User: A histidine stands out among the leucines, phenylalanines and prolines of this site on the PH domain of human Pleckstrin homology domain-containing family N member 1. What does a nanobody need to fit there?

The target is: VVHYAKVQLRFQHSQDVSDCYLELFPAHLYFQAHGSEGLTFQGLLPLTELSVCPLEGSREHAFQITGPLPAPLLVLCPSRAELDRWLYHLEKQTALL

The starting nanobody is: EVQLVESGGGLVQPGRSLTLSCAASGFSVSDWEMGWYRQAPGKQRELVAAIEAYIIAYADSVKGRFTISRDNAKNSIYLQMNSLRPEDTALYYCAAFDYNILKRYWGQGTQVTVSS

Predicted starting complex, target first:
Amino acid sequence: VVHYAKVQLRFQHSQDVSDCYLELFPAHLYFQAHGSEGLTFQGLLPLTELSVCPLEGSREHAFQITGPLPAPLLVLCPSRAELDRWLYHLEKQTALL
Amino acid sequence: EVQLVESGGGLVQPGRSLTLSCAASGFSVSDWEMGWYRQAPGKQRELVAAIEAYIIAYADSVKGRFTISRDNAKNSIYLQMNSLRPEDTALYYCAAFDYNILKRYWGQGTQVTVSS
């Protein structure tokens, strides 16, 4: 695994956040998160299909993942340092593809 | 025209397995959210499992026992149901959601009955 950390995920159709470990592999991003309404989500997202956008102007340490997702996935990091680590690793792994 | 045709339901004993199939036409299953819903008598229809691009969702009551899958070549989705319980008894519906027009399409349903 290239990087992993505990984050909070917010799906656009949910008002709640879910704690999970987000795991970065050389070509994929993986998570398993327990959501609201008695649902569990699993994602194995190929890096070549993702767009990553930091949330600028926010007090939260967060980025969004889009494409090919019809709704953005919001990733909330526990600190600015962890956000910076995620952005670095995602940029690096995406460039290798 | 969008069509969804479910099959594979039946009467089974607790602890057994069934596989449900849903053949889709009029759209590609890879382009839309696809899912399985169920409705027991006197209950509201509930989501069992959904698959969308690379994200899968399961109801907590079925996670670890049921598996949704998609076969793009056959334009179909499946629900593998293992370790069936009487509480899984319901009419199971295949569903598809078209994000462009915000419309959900439903099949006619296939009955699953789990009883001794």
């Amino acid at each position: 695994v290239v990087h992993y950390a505990k984050v909070q995920l917010r799906f656009q159709h949910s008002q709640d956040v879910s704690d999970c470990y987000l795991e970065l592999f050389p070509a994929h991003l993986y998570f398993q998160a327990h959501g609201s309404e008695g649902l569990t989500f699993q994602g194995l997202l190929p890096l070549t299909e993702l767009s990553v956008c930091p949330l600028e102007g926010s007090r939260e340490h967060a980025f969004q993942i889009t494409g090919p997702l019809p709704a953005p996935l919001l990733v909330l990091c526990p600190s600015r340092a962890e956000l910076d680590r995620w952005l670095y690793h995602l940029e690096k792994q995406t460039a290798l593809l | 025209e969008v069509q969804l045709v479910e099959s594979g339901g039946g009467l089974v004993q607790p602890g057994r397995s069934l596989t449900l199939s849903c053949a889709a036409s009029g759209f590609s299953v890879s382009d839309w959210e696809m899912g399985w819903y169920r409705q027991a008598p006197g209950k509201q229809r509930e989501l069992v499992a959904a698959i969308e691009a690379y994200i899968i969702a399961y109801a907590d009551s079925v996670k670890g026992r049921f598996t949704i899958s998609r076969d793009n070549a056959k334009n179909s989705i499946y629900l593998q149901m293992n370790s069936l319980r009487p509480e899984d008894t319901a009419l199971y519906y295949c569903a598809a959601f078209d994000y462009n027009i915000l419309k959900r399409y439903w099949g006619q349903g296939t009955q699953v009955t789990v009883s001794s």

Model: The complexes are computer models, and every binding outcome is a prediction drawn from them, not a measurement. Numbering runs sequentially along each chain, without an antibody scheme. The binder's CDR2 and adjoining framework lie along a target strand, pairing backbones with target G38, T40, Q42 and L44. Each mutant is compared with the parent, the best design so far.

User: Binder Y54 pairs with the backbone of target L44 and rests against L45, P46 and E49. What does Y54R do?

Model: It is predicted to diminish binding sharply. No reliable pose emerges. A flexible, charged arginine probably substitutes poorly for a ring on this largely nonpolar patch.

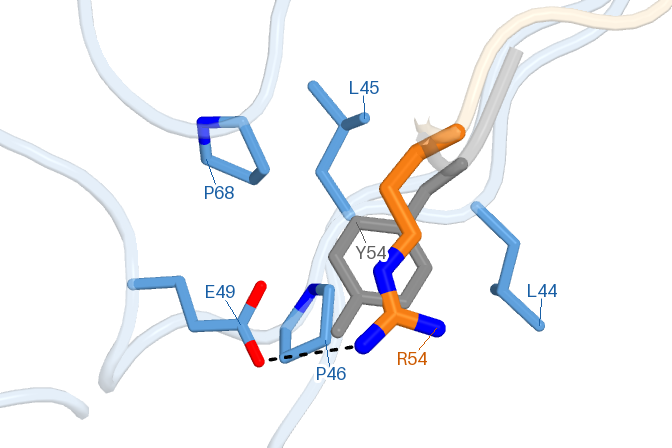
Y54R beside target L44, L45, P46, E49 and P68, with the old side chain gray, the new one orange and target residues blue. Dashes in these pictures mark polar contacts in a single prediction; a bond that most other predictions lack is treated as absent in the text.

User: What about E33R with Y58I? Binder E33, in CDR1, has no steady contact, and Y58 pairs backbones with target T40.

Model: This mutant is predicted to boost binding and becomes the parent. I58 keeps the backbone bond and adds packing against T40, while R33 finds no steady partner. Isoleucine's preference for strands may help, but neither edit is isolated.

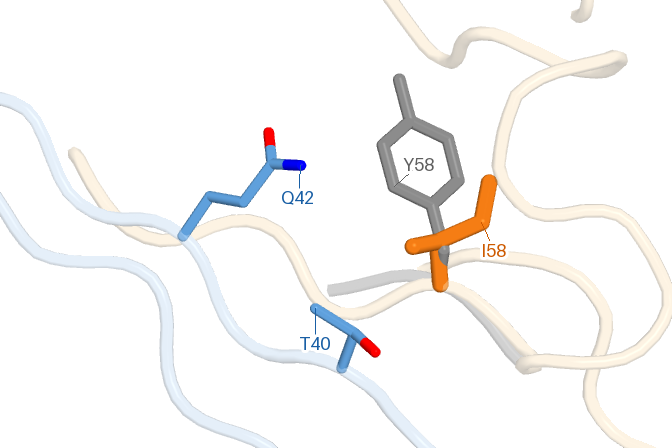
Y58I with target T40 and Q42.

User: Binder Y54 now also hydrogen-bonds to target E49, and A57 lies against target F41. How do Y54N and A57Q fare together?

Model: They are predicted to diminish binding. Q57 still meets F41, but N54 only grazes the surface the tyrosine covers, so the missing ring is the likelier cause.

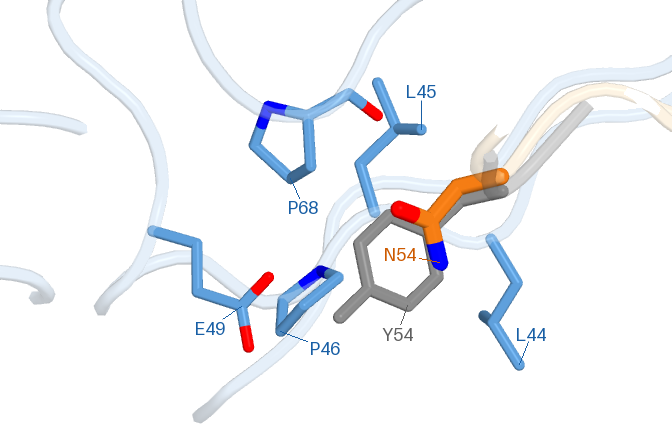
Y54N with target L44, L45, P46, E49 and P68.

User: And A53G with A59R? In CDR2, A53 only brushes target P68, L69 and P70, and A59 brushes G38 and L39.

Model: The pair is predicted to boost binding, and both edits carry forward. R59 hydrogen-bonds to the backbone of target E37 and lies against L39, while binder I56 gains packing on target Q42. G53 hardly touches anything, though glycine may let the loop turn more easily. Either edit could be responsible.

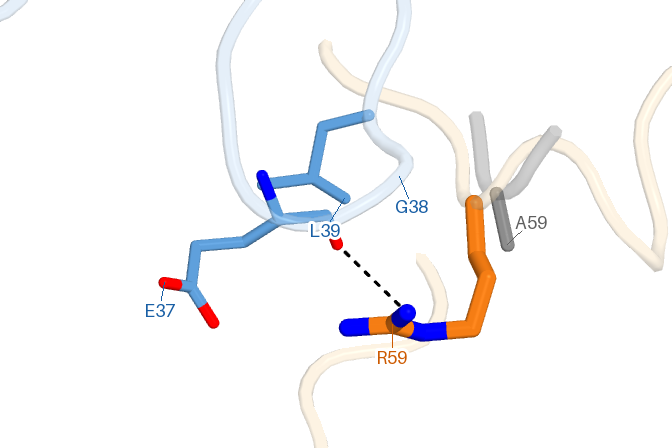
A59R with target E37, G38 and L39.

User: With binder I56 on target Q42, and R59 on E37 and L39, what follows from I56V plus R59T?

Model: The combination is predicted to diminish binding. V56 keeps its backbone bond and packing with Q42, while T59 bonds to the backbone of target G38 and gives up E37 and L39. The shorter side chains may bury less surface.

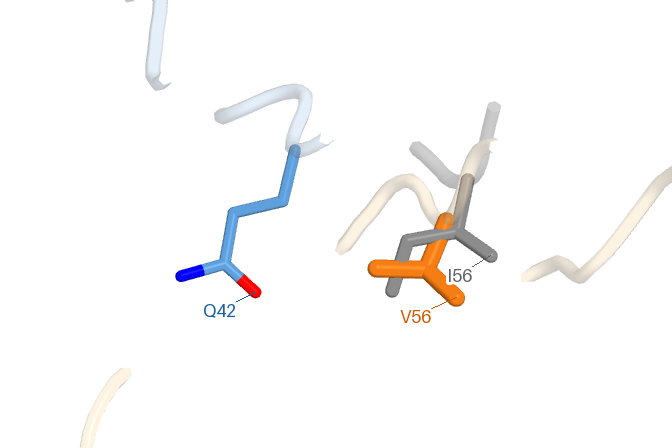
I56V with target Q42.

User: Binder I55 sits against target F11 and F31, and L102, in CDR3, grazes H13. What of I55L with L102N?

Model: These edits are predicted to diminish binding. L55 keeps both phenylalanines and adds target L69, but binder I56 loses its packing on Q42, and N102 has no steady contact. Leucine's different branching may shift the strand, though its share is uncertain.

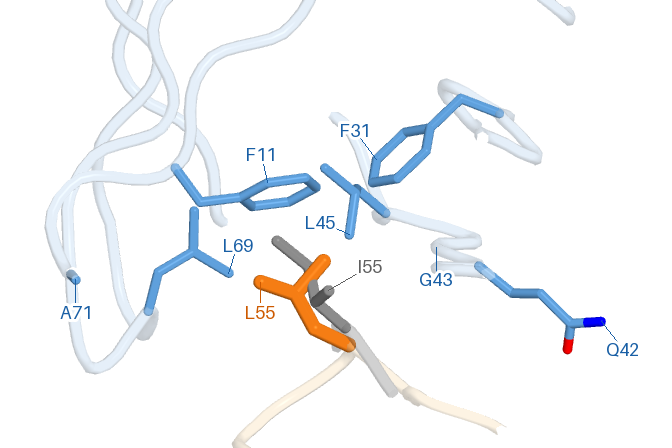
I55L among target F11, F31, Q42, L45 and L69.

User: Suppose R59T comes with L102F, changing the binder residues at target E37 and L39 and near H13?

Model: That is predicted to diminish binding. T59 again trades the arginine's contacts for target G38, and F102 finds no lasting partner. Threonine appears in two unfavorable mutants, which suggests a poor fit without isolating it.

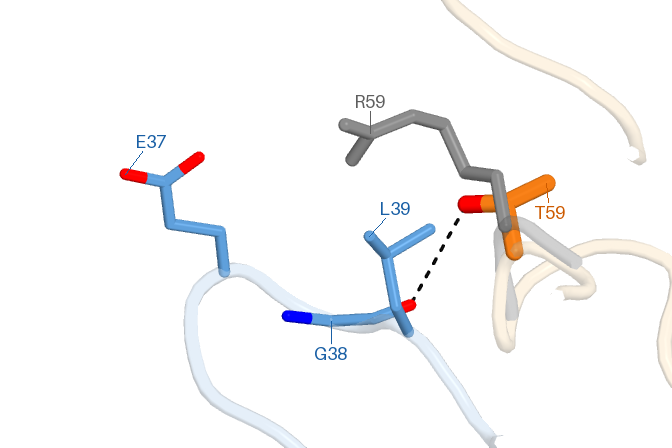
R59T with target E37, G38 and L39.

User: What if those same two residues change through R59A and L102G?

Model: Predicted binding is about the same, and the parent stays. A59 only skims target G38 and L39, and G102 has no steady contact. Apparently neither the arginine's contacts nor the leucine is essential, so A53G may have contributed to the earlier gain.

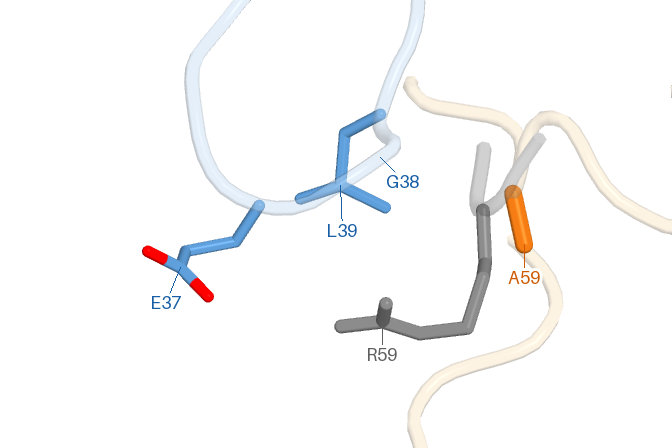
R59A with target E37, G38 and L39.

User: How about I56Y with R59S, at the binder positions touching target Q42, E37 and L39?

Model: This mutant is predicted to diminish binding. Y56 holds the backbone bond to Q42 but loses the packing, and S59 makes only glancing contact. Since alanine seems tolerated at 59, the bulky ring at 56 is a plausible cause.

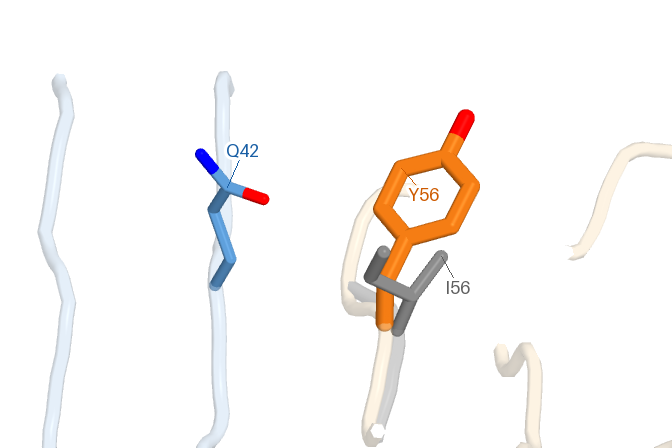
I56Y with target Q42.

User: Binder Y54 covers target L45, P46 and E49, and R59 reaches E37 and L39. What do Y54G and R59A do?

Model: Together they are predicted to diminish binding. G54 forms backbone bonds with target L44 and P68, while A59 makes little contact. Those bonds probably cannot replace the ring's packing and its hydrogen bond to E49.

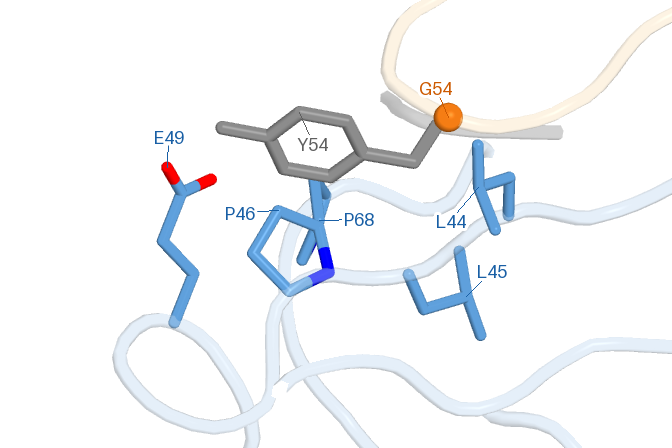
Y54G with target L44, L45, P46, E49 and P68.

User: What about A57Q alone, where the binder's alanine touches target F41?

Model: It is predicted to boost binding, giving a new parent. Q57 spans target L39 and F41, and binder R33 now hydrogen-bonds to and rests against target H13. The longer side chain likely covers nonpolar surface beyond alanine's reach. This also points to Y54N as the liability in the earlier pairing.

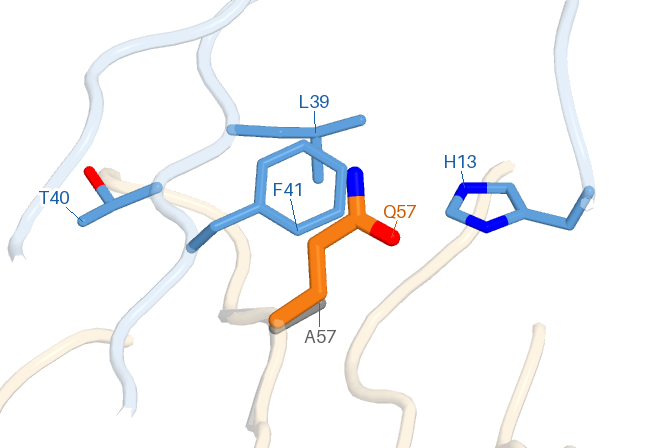
A57Q with target H13, L39, T40 and F41.

User: With binder R33 on target H13, and Q57 on L39 and F41, what happens under R33E and Q57A?

Model: The reversions are predicted to diminish binding. E33 has no steady contact, A57 keeps only F41, and binder Y99 loses target Q12 and A71. Undoing the glutamine could explain the drop, so the arginine's own worth remains unclear.

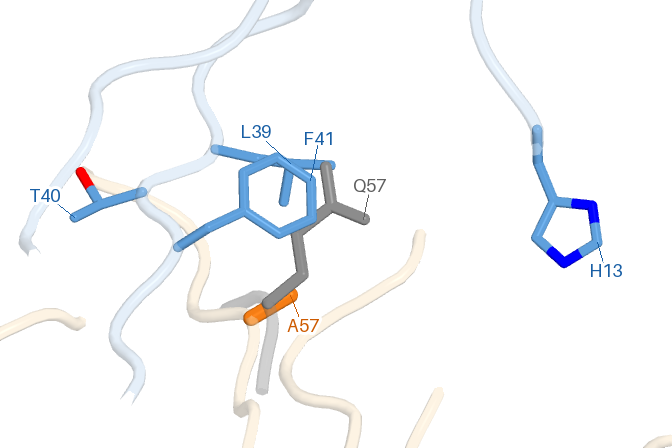
Q57A with target H13, L39, T40 and F41.

User: Binder E52, in CDR2, hydrogen-bonds to target H13 and touches P70. What if E52A accompanies Q57A, at the L39 and F41 contact?

Model: This is predicted to diminish binding greatly. A52 keeps P70 and A57 keeps F41, but the bonds to H13 from binder positions 52 and 33 both vanish. The drop exceeds what undoing A57Q alone should cost, suggesting that the glutamate holds the histidine and perhaps orients the oppositely charged R33.

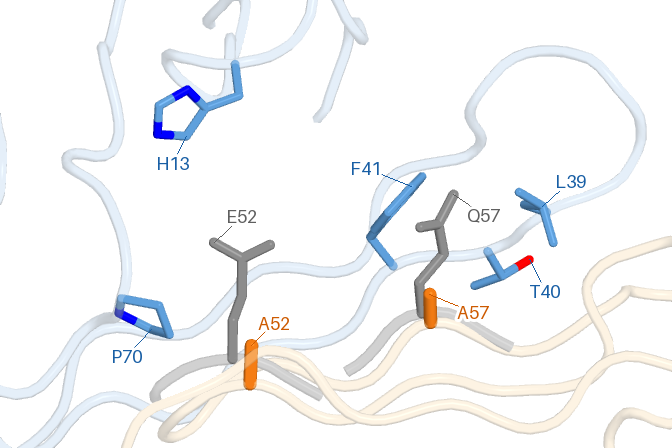
Q57A and E52A with target H13, L39, T40, F41 and P70.

User: And Y54G by itself? The binder's tyrosine now lies over target L45, P46, E49 and P68.

Model: The edit is predicted to diminish binding steeply. G54 makes only a backbone bond with target L44. The cost likely comes from losing both the ring's packing and the hydroxyl's bond to E49, perhaps with a floppier loop.

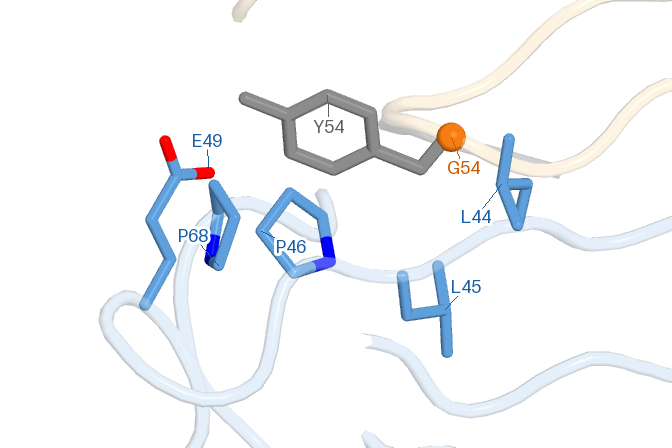
Y54G beside target L44, L45, P46, E49 and P68.

User: In CDR3, binder Y99 touches target Q12, H13, P70 and A71. How does Y99M fare?

Model: It is predicted to diminish binding by a wide margin. M99 retains only H13, while binder R33 loses H13 and Q57 loses target L39. A broad, rigid ring seems to bridge two target loops in a way that slender methionine cannot.

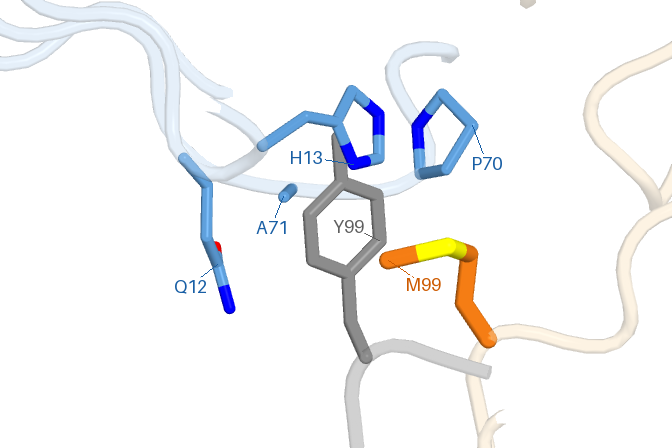
Y99M with target Q12, H13, P70 and A71.

User: What about Y99W at those loops, together with I56P where the binder pairs with target Q42?

Model: The mutant is predicted to diminish binding severely. Its placement is too uncertain to assign contacts. Proline lacks the amide hydrogen used in strand pairing, and tryptophan may crowd the loops, but their effects cannot be separated.

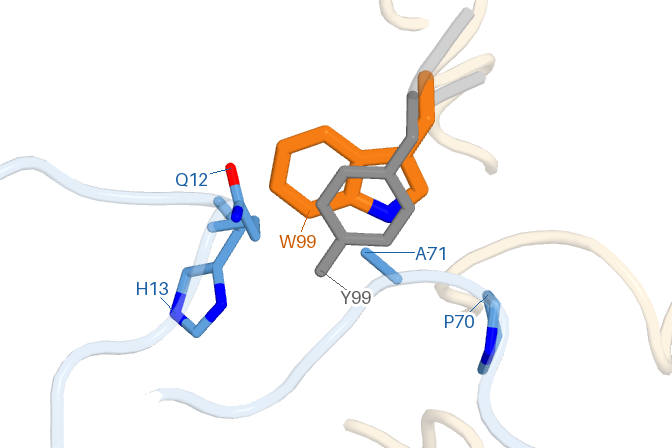
Y99W, laid onto the parent's pose, with target Q12, H13, P70 and A71.

User: Binder I58 pairs backbones with target T40, and R59 meets E37 and L39. What do I58Y and R59A give?

Model: They are predicted to diminish binding heavily, and the model settles on no dependable pose. Because R59A seems tolerated in another pairing, suspicion falls on the tyrosine. Yet the starting design docks with both Y58 and A59, so contacts do not explain the size of this loss.

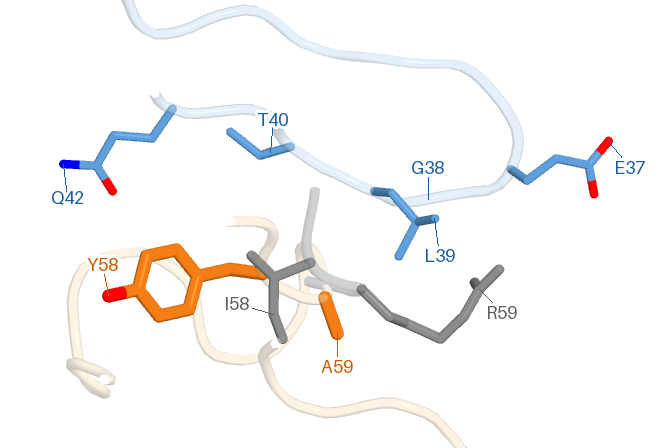
I58Y and R59A with target E37, G38, L39, T40 and Q42.

User: Which design comes out best overall?

Model: The one carrying E33R, A53G, A57Q, Y58I and A59R, which together are predicted to boost binding greatly over the start, with a confidently modelled interface.

Its sequence is: EVQLVESGGGLVQPGRSLTLSCAASGFSVSDWRMGWYRQAPGKQRELVAAIEGYIIQIRDSVKGRFTISRDNAKNSIYLQMNSLRPEDTALYYCAAFDYNILKRYWGQGTQVTVSS

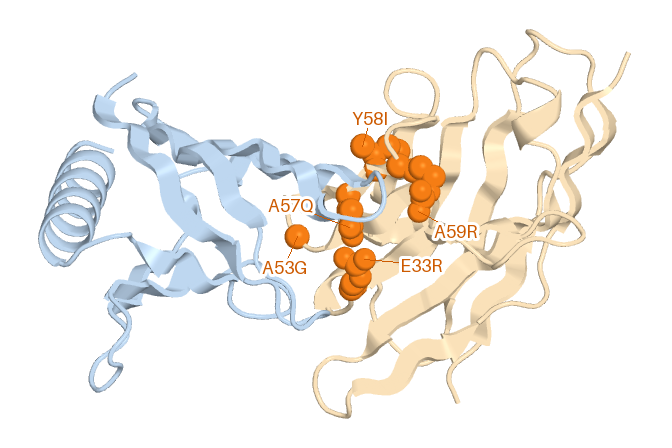
The whole final complex, with the target pale blue, the binder pale orange and side chains that differ from the start as orange spheres.

User: So what does this target want from a binder?

Model: The predictions favor a paired strand, with binder I56, I58 and D60 bonding to the backbones of target Q42, T40 and G38. Along it, they favor tyrosine at 54 over target L45, P46 and E49, and glutamine at 57 across L39 and F41. Isoleucine looks suitable at 55, against target F11 and F31, and at 56 and 58, though that evidence comes from paired edits.

Around target H13, they favor a hydrogen-bonding glutamate at binder 52 and a tyrosine at 99 that also reaches target P70 and A71. Binder R33 and G53 belong to favorable pairs, while positions 59 and 102 seem to tolerate alanine and glycine respectively.

The predictions argue against removing the rings at binder 54 or 99 and, less certainly, against losing the glutamate at 52, threonine at 59, proline at 56, and bulky rings at 56 or 58.